# Mutations in a nanobody directed at a plasmid stabilization protein

The target was a plasmid stabilization protein from Alphaproteobacteria.

Target sequence: MTLVTWTETAIDDLQAHAAYIAQFNPYAASRIVRHLFTAGNSLATFPKSGKARSDGTRELAVVHPYILVYDIVEDEVRILRVWHGAQDRG

Starting nanobody, numbered sequentially: QWQLVESGGGLVQAGGSLRLSCTASGFTGRIIETGWYRQTAGNEREWVAFIFSNGNTYYADSVKGRFTISRDNAKNTVYLQMNSLKPEDTAVYYCAALVLRRQFSEHWGQGTPVTVSS

Modelled complex:
């Protein structure tokens, strides 16, 4: 079974996005948090479902406009960042 | 196995106050978010407030200014201080925690009823 972990940076990214959304709709912020974590859990079953990137990471874009950036190392999916689709992408 | 335990509900007159508690009994791990929800008969569960792991707090418009969510990490307990209660606040109050151990999971308490009489 593939373990899915979240780095501190990924959790910080998620919290920053939630804080931004909460300025307009606090409940939507809480729902986005749940959706992003749920999308991350799906990688335990389908670790290669995200699009491969040239740097060896993958991106999963199931919660528009947010993107999970992750890699796969042995039996572990490591969620490294949570990007907003219009922001910096490597 | 750990569980969420709510307490502090009861009957109170309008204008009164109650403090609800939600304790993560036996939990070891990282709590990402703890929130309070409420439900009246025949309606969908309504979000009330949540506190995020970084300490940020958020409230539904209907309770903003009257309710305060807070956390005591030493006791693994989240509180909802409910002031200036109205009959419209009558509901079963549930706490829910989003936790991260080896993977993300969502856990719910059993609920604590609150009745606000006019």
């Amino acid at each position: 079974m593939t373990l899915v972990t979240w780095t501190e940076t990924a959790i910080d990214d998620l919290q920053a996005h939630a804080a931004y959304i909460a300025q307009f709709n606090p409940y939507a912020a809480s729902r986005i948090v749940r959706h992003l974590f749920t999308a991350g859990n799906s990688l335990a079953t389908f670790p290669k479902s995200g699009k491969a990137r040239s740097d060896g990471t993958r991106e999963l874009a199931v919660v528009h406009p947010y993107i999970l950036v992750y890699d796969i190392v042995e039996d572990e999916v490591r969620i490294l960042r949570v990007w907003h689709g219009a922001q910096d992408r490597g | 196995q750990w569980q969420l335990v709510e307490s502090g509900g009861g009957l109170v007159q309008a204008g009164g106050s109650l403090r609800l508690s939600c304790t993560a009994s036996g939990f070891t791990g990282r709590i990402i978010e703890t929130g309070w929800y409420r439900q009246t008969a025949g309606n969908e569960r309504e979000w009330v407030a949540f506190i995020f792991s970084n300490g940020n707090t958020y409230y539904a418009d209907s309770v903003k200014g009257r309710f305060t969510i807070s956390r005591d990490n030493a006791k693994n307990t989240v509180y909802l201080q409910m002031n200036s209660l109205k009959p419209e606040d009558t509901a079963v109050y549930y706490c829910a925690a989003l936790v991260l151990r080896r993977q993300f999971s969502e856990h719910w308490g059993q609920g604590t009823p609150v009745t606000v009489s006019s």

All structures and outcomes were computed rather than measured, each effect reflecting a model's assessment of a predicted interface.

## Trial 1: glutamate 33 to asparagine

The binder's Glu33, in CDR1, formed a hydrogen bond to target Ser30 and a salt bridge with target Arg34. With asparagine in its place, predicted affinity fell sharply, and the starting sequence remained the working design. The variant could not be placed reliably on the target, perhaps because a shorter, neutral amide served those polar partners poorly.

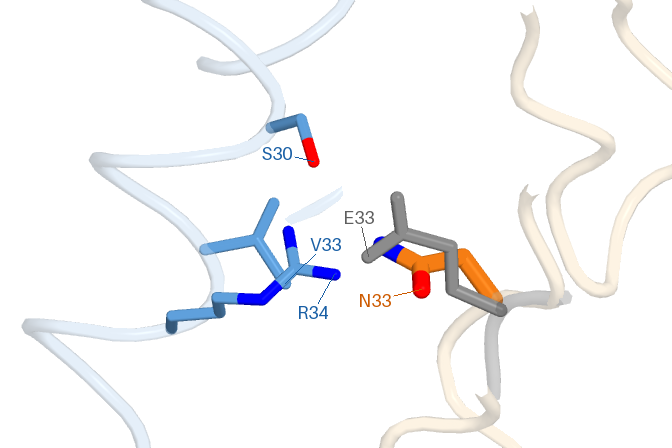
Glutamate 33 to asparagine, laid onto the earlier pose, with the old side chain gray, the new one orange and target Ser30, Val33 and Arg34 blue. In every panel, a dashed line is a polar contact in that particular model; the text follows the consensus of the predictions, so the two can differ.

## Trial 2: arginine 102 to phenylalanine

Arg102 in CDR3, which only grazed target Leu3 and Val4, became phenylalanine. Predicted affinity was essentially unchanged, and the mutation was not kept. The ring rested against Leu3, but this added nonpolar contact apparently counted for little.

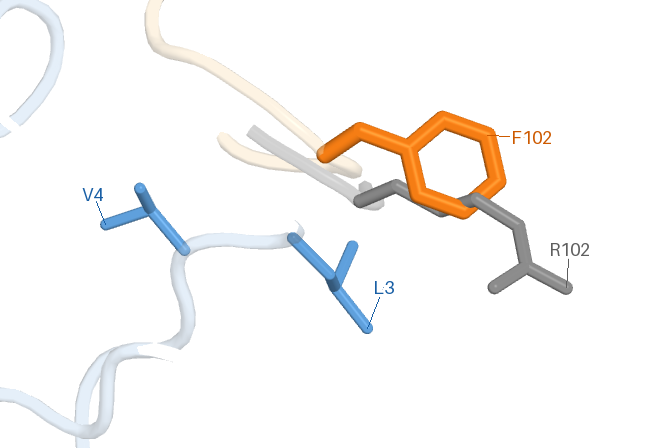
Arginine 102 to phenylalanine, beside target Leu3 and Val4.

## Trial 3: glutamate 106 to isoleucine

Isoleucine replaced CDR3's Glu106, which lay against target Arg34 and formed a salt bridge with it. The calculation strongly disfavored the mutation, so glutamate stayed. No dependable bound structure emerged, leaving it unclear whether charge or side-chain shape was responsible.

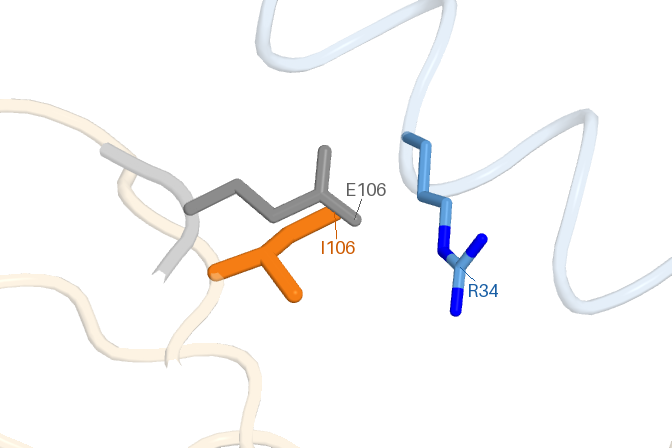
Glutamate 106 to isoleucine, with target Arg34.

## Trial 4: phenylalanine 104 to leucine

Phe104 in CDR3 packed against target Phe37, while its backbone hydrogen-bonded to target Asn41. Mutation to leucine was predicted to diminish binding and was discarded. Leucine still reached Phe37, but the hydrogen bond disappeared, as did the contact between binder Leu98 and target Arg34. The larger ring may have helped seat the loop.

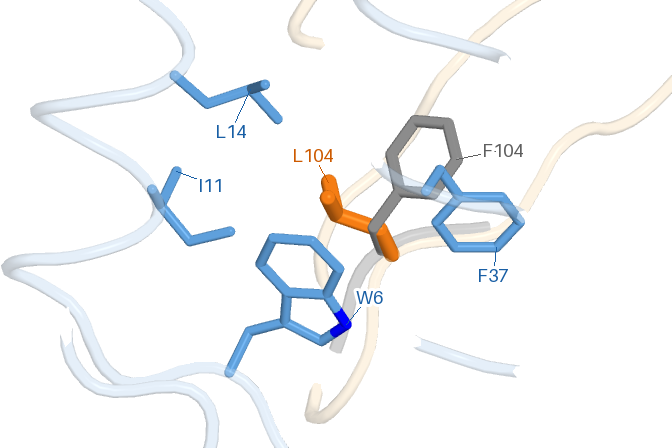
Phenylalanine 104 to leucine, with the old binder laid onto the new pose near target Trp6, Ile11, Leu14 and Phe37.

## Trial 5: serine 53 to glycine

Ser53 in CDR2, a hydrogen-bond partner of target Gln15, was changed to glycine. Predicted affinity rose greatly, and the variant became the working design. Gly53 made no persistent target contact, so the contacts did not explain the gain. Glycine permits backbone angles that other residues resist, which may have let the loop settle more comfortably.

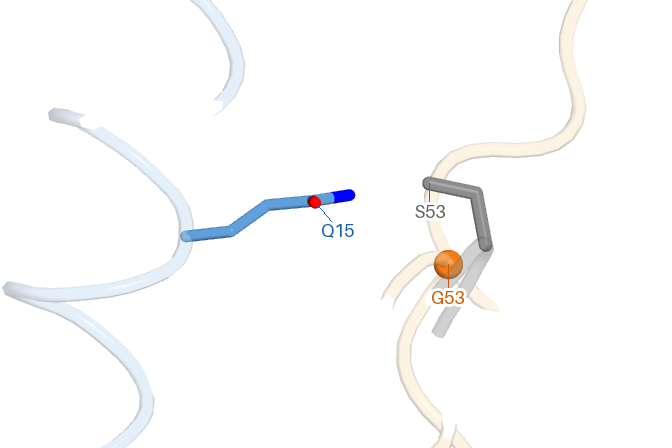
Serine 53 to glycine, near target Gln15.

## Trial 6: phenylalanine 52 to tryptophan

The neighboring CDR2 residue, Phe52, rested on target Ala18 and was enlarged to tryptophan. The modelled interface improved, and the mutation was carried forward. Trp52 covered target Ala18, Ala19, Ala22 and Ala29, and binder Glu33 regained a salt bridge with target Arg34 that had lapsed. The small alanine side chains probably left a shallow nonpolar surface that the broader indole filled better.

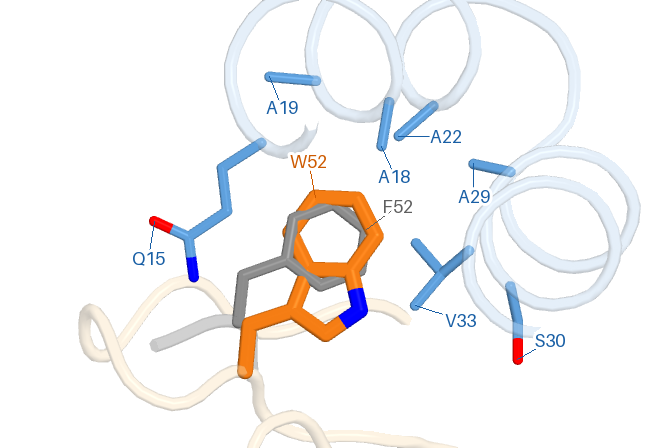
Phenylalanine 52 to tryptophan, among target Ala18, Ala19, Ala22 and Ala29.

## Trial 7: glutamine 103 to glycine

Glycine replaced Gln103, a CDR3 residue in marginal contact with target Asn41 and Ala44. The calculation showed no real preference, and the working design was unaltered. Gly103 merely brushed target Val4 and Asn41, and the result suggested that the glutamine side chain had contributed little.

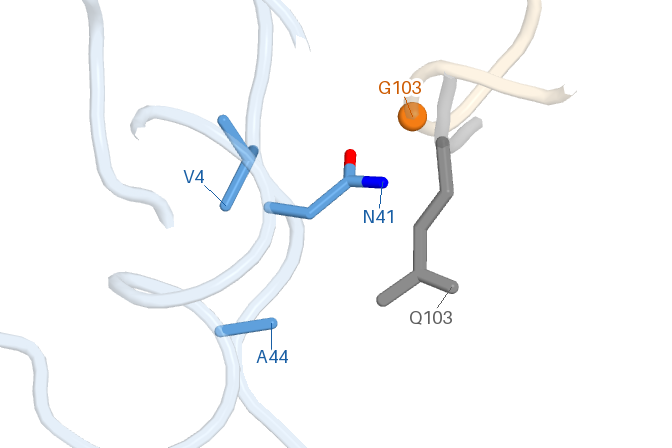
Glutamine 103 to glycine, with target Val4, Asn41 and Ala44.

## Trial 8: glutamate 33 to tryptophan

Binder Glu33, engaged with target Ser30 and Arg34, was mutated to tryptophan. Predicted affinity was far lower, and the mutation was dropped. The model found no convincing arrangement for the complex. A bulky ring plausibly crowded this polar site without replacing the carboxylate's interactions.

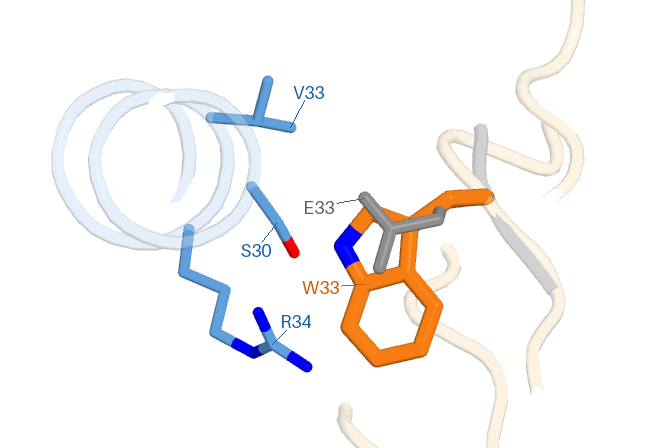
Glutamate 33 to tryptophan, laid onto the earlier pose beside target Ser30, Val33 and Arg34.

## Trial 9: glutamine 103 to leucine

Binder Gln103, still only skimming target Asn41 and Ala44, became leucine. This was predicted to boost binding, and Leu103 entered the working design. Leucine packed against Asn41, which glutamine and glycine had hardly touched. A compact nonpolar side chain seemed to lie more snugly on this part of the helix, even though its partner was polar.

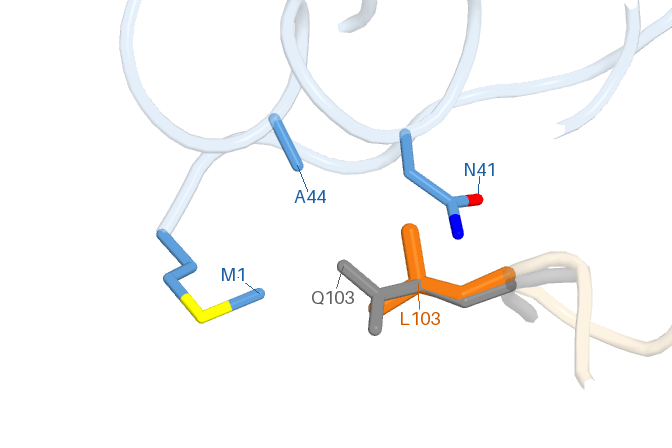
Glutamine 103 to leucine, near target Met1, Asn41 and Ala44.

## Trial 10: leucine 100 to phenylalanine

Leu100 in CDR3 sat among target Trp6, Ile11 and Phe37. When it became phenylalanine, the modelled interface deteriorated severely, so leucine was retained. Of the three partners, the ring kept only Trp6. Binder Asn54 gained contact with target Gln15, but binder Trp52, Arg102 and Glu106 lost their packing against target Ala22, Leu3 and Arg34, respectively. Such scattered changes suggested that an oversized ring had shifted the binder.

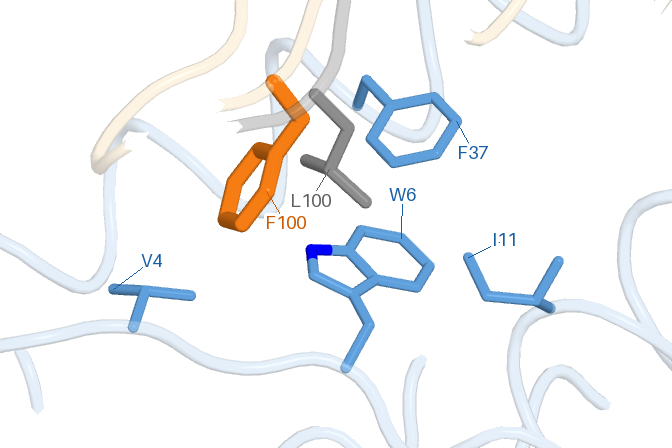
Leucine 100 to phenylalanine, with target Val4, Trp6, Ile11 and Phe37.

## Trial 11: tyrosine 58 to valine

Valine was substituted for CDR2's Tyr58, which lay across target Ala22 and Pro26. Predicted affinity fell steeply, and the variant was set aside. Its position on the target was uncertain, but a short, branched side chain probably could not span the surface that the ring had covered.

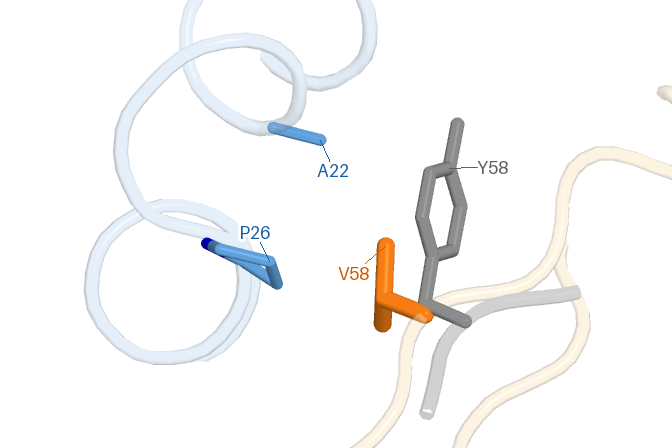
Tyrosine 58 to valine, beside target Ala22 and Pro26.

## Trial 12: glutamate 106 to aspartate

Binder Glu106, packed against and salt-bridged to target Arg34, was shortened to aspartate. The mutation was heavily disfavored by the calculation and was not adopted. Asp106 preserved both interactions, and binder Leu98 gained contact with target Phe37. However, Arg34 lost its hydrogen bond with framework Tyr37 and its contact with binder Phe104, while binder Leu100 parted from target Ile11. Holding the salt bridge with a shorter side chain may have distorted its surroundings.

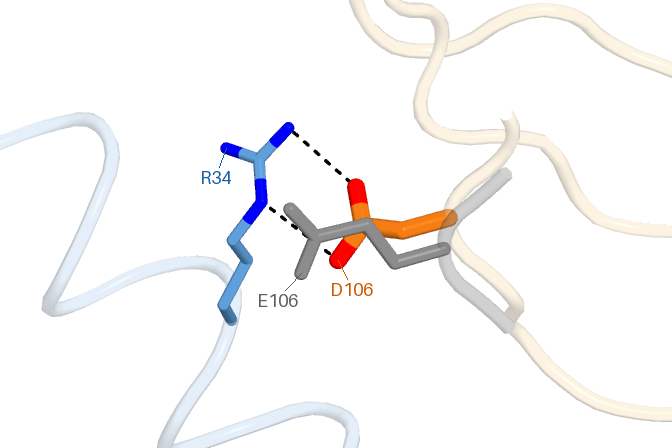
Glutamate 106 to aspartate, next to target Arg34.

## Trial 13: glutamate 33 to threonine

Binder Glu33, whose only steady contact was now the hydrogen bond to target Ser30, became threonine. This was predicted to diminish binding greatly, and glutamate remained. As with asparagine and tryptophan, no reliable complex was obtained. Together, the three results suggested a need for glutamate's combination of reach and charge.

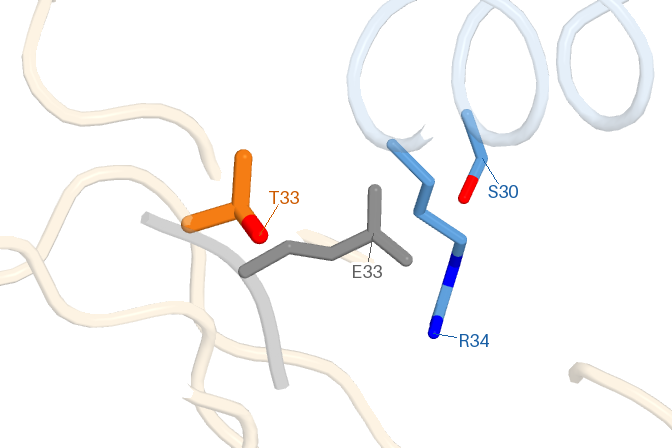
Glutamate 33 to threonine, with target Ser30 and Arg34.

## Trial 14: phenylalanine 104 to glutamate

Binder Phe104 now touched target Arg34 as well as Phe37, and retained its backbone hydrogen bond to target Asn41. Glutamate here gave a much lower predicted affinity and was rejected. It held no lasting contact, and neighboring binder Leu103 came away from Asn41. A carboxylate was presumably ill suited to lying against Phe37, despite the arginine nearby.

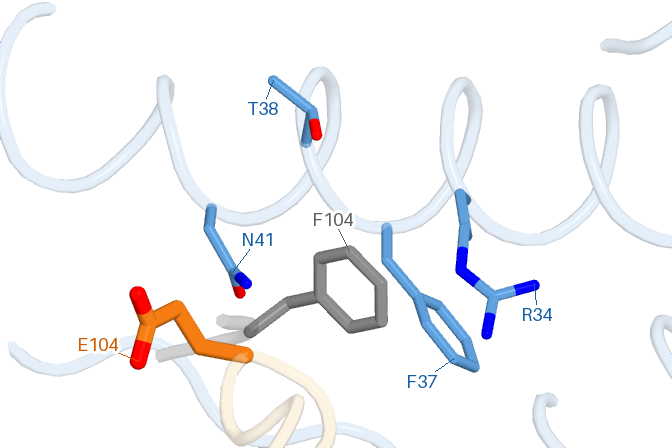
Phenylalanine 104 to glutamate, near target Arg34, Phe37, Thr38 and Asn41.

## Trial 15: phenylalanine 104 to leucine

Leucine was again substituted for binder Phe104, this time with target Arg34, Phe37 and Asn41 as the old residue's partners. The modelled interface deteriorated sharply, more than in trial 4, and phenylalanine stayed. Leu104 kept only Phe37, and binder Glu106 no longer packed against Arg34. Hydrophobicity alone appeared insufficient where a flat ring had bridged two target side chains.

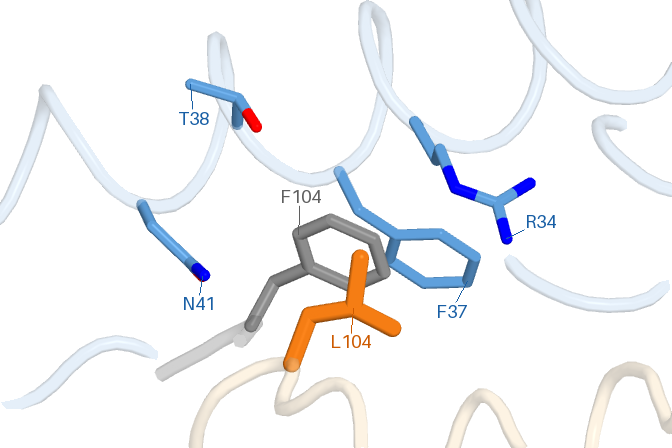
Phenylalanine 104 to leucine, alongside target Arg34, Phe37, Thr38 and Asn41.

## Trial 16: leucine 100 to valine

Binder Leu100, in contact with target Trp6, Ile11 and Phe37, was trimmed to valine. Predicted affinity fell, and the mutation was not retained. Val100 kept Trp6 and Phe37 but missed Ile11. Binder Arg30 gained a salt bridge to target Asp12 and a hydrogen bond to target Gln15, and binder Leu103 reached target Val4, evidently without compensating. Leucine seemed to fit a site for which valine was too small and phenylalanine too large.

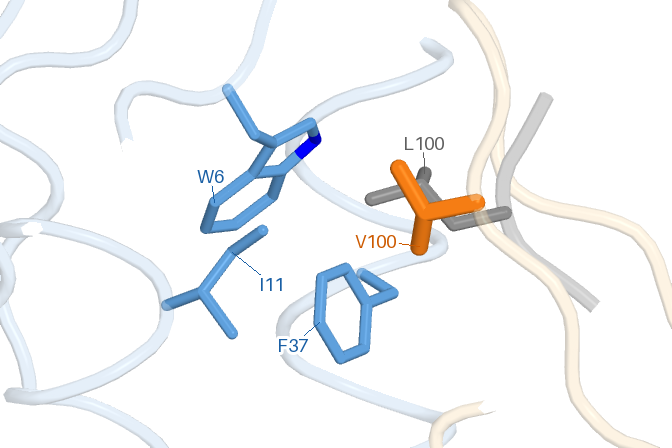
Leucine 100 to valine, among target Trp6, Ile11 and Phe37.

## Trial 17: glutamate 106 to leucine

Leucine replaced binder Glu106, the packing and salt-bridge partner of target Arg34. Predicted affinity stayed about level, and the working design kept glutamate. Leu106 had no stable target contact, and binder Leu100 and Arg102 lost touch with target Ile11 and Leu3, respectively. The contacts did not account for this tolerance. The salt bridge was apparently dispensable here, so the penalties for aspartate and, in an earlier background, isoleucine may have reflected their geometry.

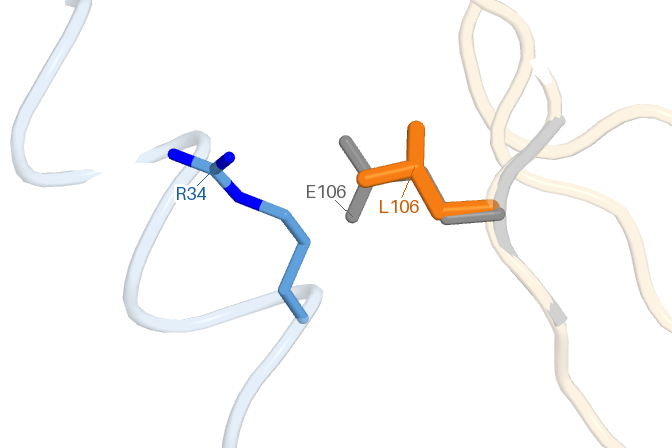
Glutamate 106 to leucine, beside target Arg34.

## Trial 18: tyrosine 58 to methionine

Binder Tyr58, resting on target Ala22 and Pro26, was exchanged for methionine. The calculation disfavored the mutation, which was left out. Met58 reached both partners, but binder Trp52 lost Ala22 and binder Glu106 lost its packing against target Arg34. Methionine's length may explain why it fared less poorly than valine, though a flexible chain seemed an incomplete substitute for the ring.

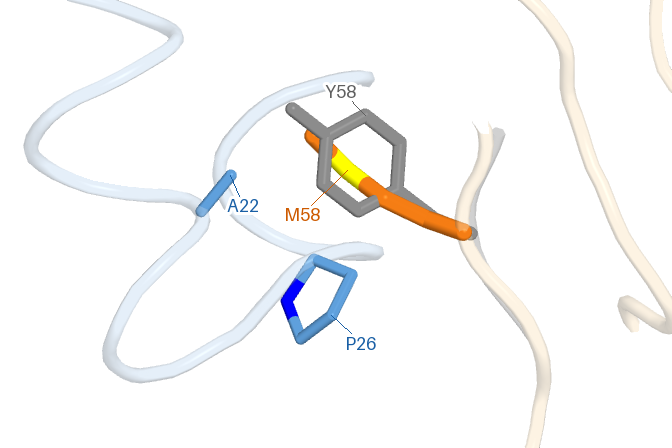
Tyrosine 58 to methionine, with target Ala22 and Pro26.

## Trial 19: phenylalanine 50 to threonine

Phe50 in CDR2, which lay against target Pro26 and Ser30, became threonine. Predicted affinity was much lower, and the mutation was discarded. Thr50 made no consistent contact with the target, probably because it was too short to fill the space vacated by the ring.

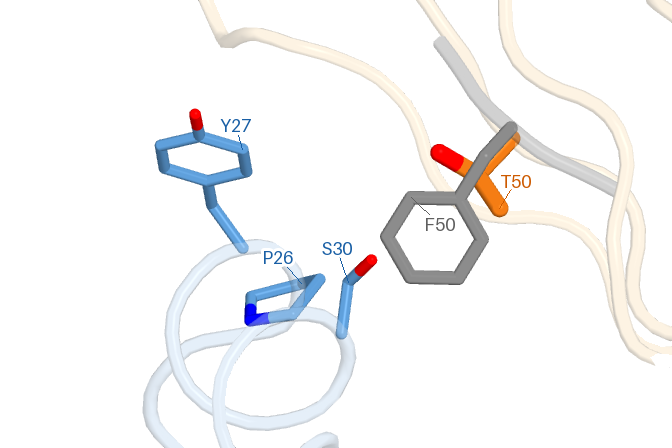
Phenylalanine 50 to threonine, near target Pro26, Tyr27 and Ser30.

## The resulting design and the target's preferences

The best design combined serine 53 to glycine, phenylalanine 52 to tryptophan and glutamine 103 to leucine. Its predicted affinity was far higher than that of the starting nanobody, and its interface was modelled with confidence.

Final sequence: QWQLVESGGGLVQAGGSLRLSCTASGFTGRIIETGWYRQTAGNEREWVAFIWGNGNTYYADSVKGRFTISRDNAKNTVYLQMNSLKPEDTAVYYCAALVLRRLFSEHWGQGTPVTVSS

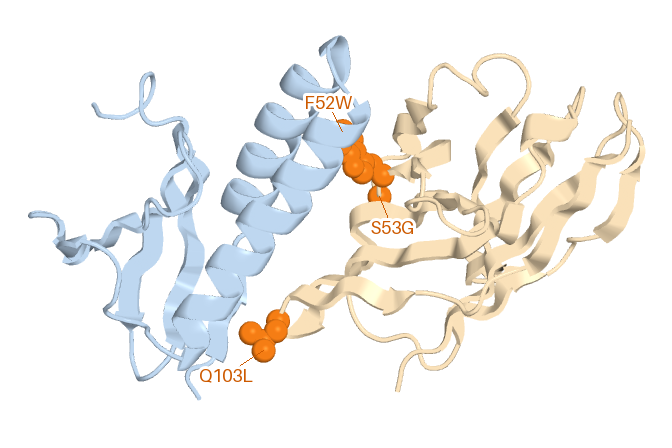
The whole final complex, with the target pale blue, the binder pale orange and the side chains that differ from the start as orange spheres.

The predictions favored a binder that covered the target's helices with closely fitted, largely nonpolar side chains. In CDR2, this meant tryptophan at 52 over the target's alanine patch, phenylalanine at 50 and tyrosine at 58 around target Pro26, and glycine at 53, even at the cost of a hydrogen bond. In CDR3, it meant leucine at 100 among target Trp6, Ile11 and Phe37, leucine at 103 against target Asn41, and phenylalanine at 104 across target Arg34 and Phe37.

Among the binder's polar residues, the predictions most consistently favored Glu33, facing target Ser30 and Arg34. Position 106 accepted glutamate or leucine, but not aspartate or isoleucine, while 102 accepted arginine or phenylalanine. Binder Arg30, Ile32, Tyr37, Trp47 and Leu98 also contacted the target but were never varied.

The calculations argued against replacing the binder's Glu33, removing the rings at 50, 58 or 104, or changing the size of Leu100. They also suggested that preserving a residue's charge or hydrophobicity was not enough when its shape changed and neighboring contacts were lost.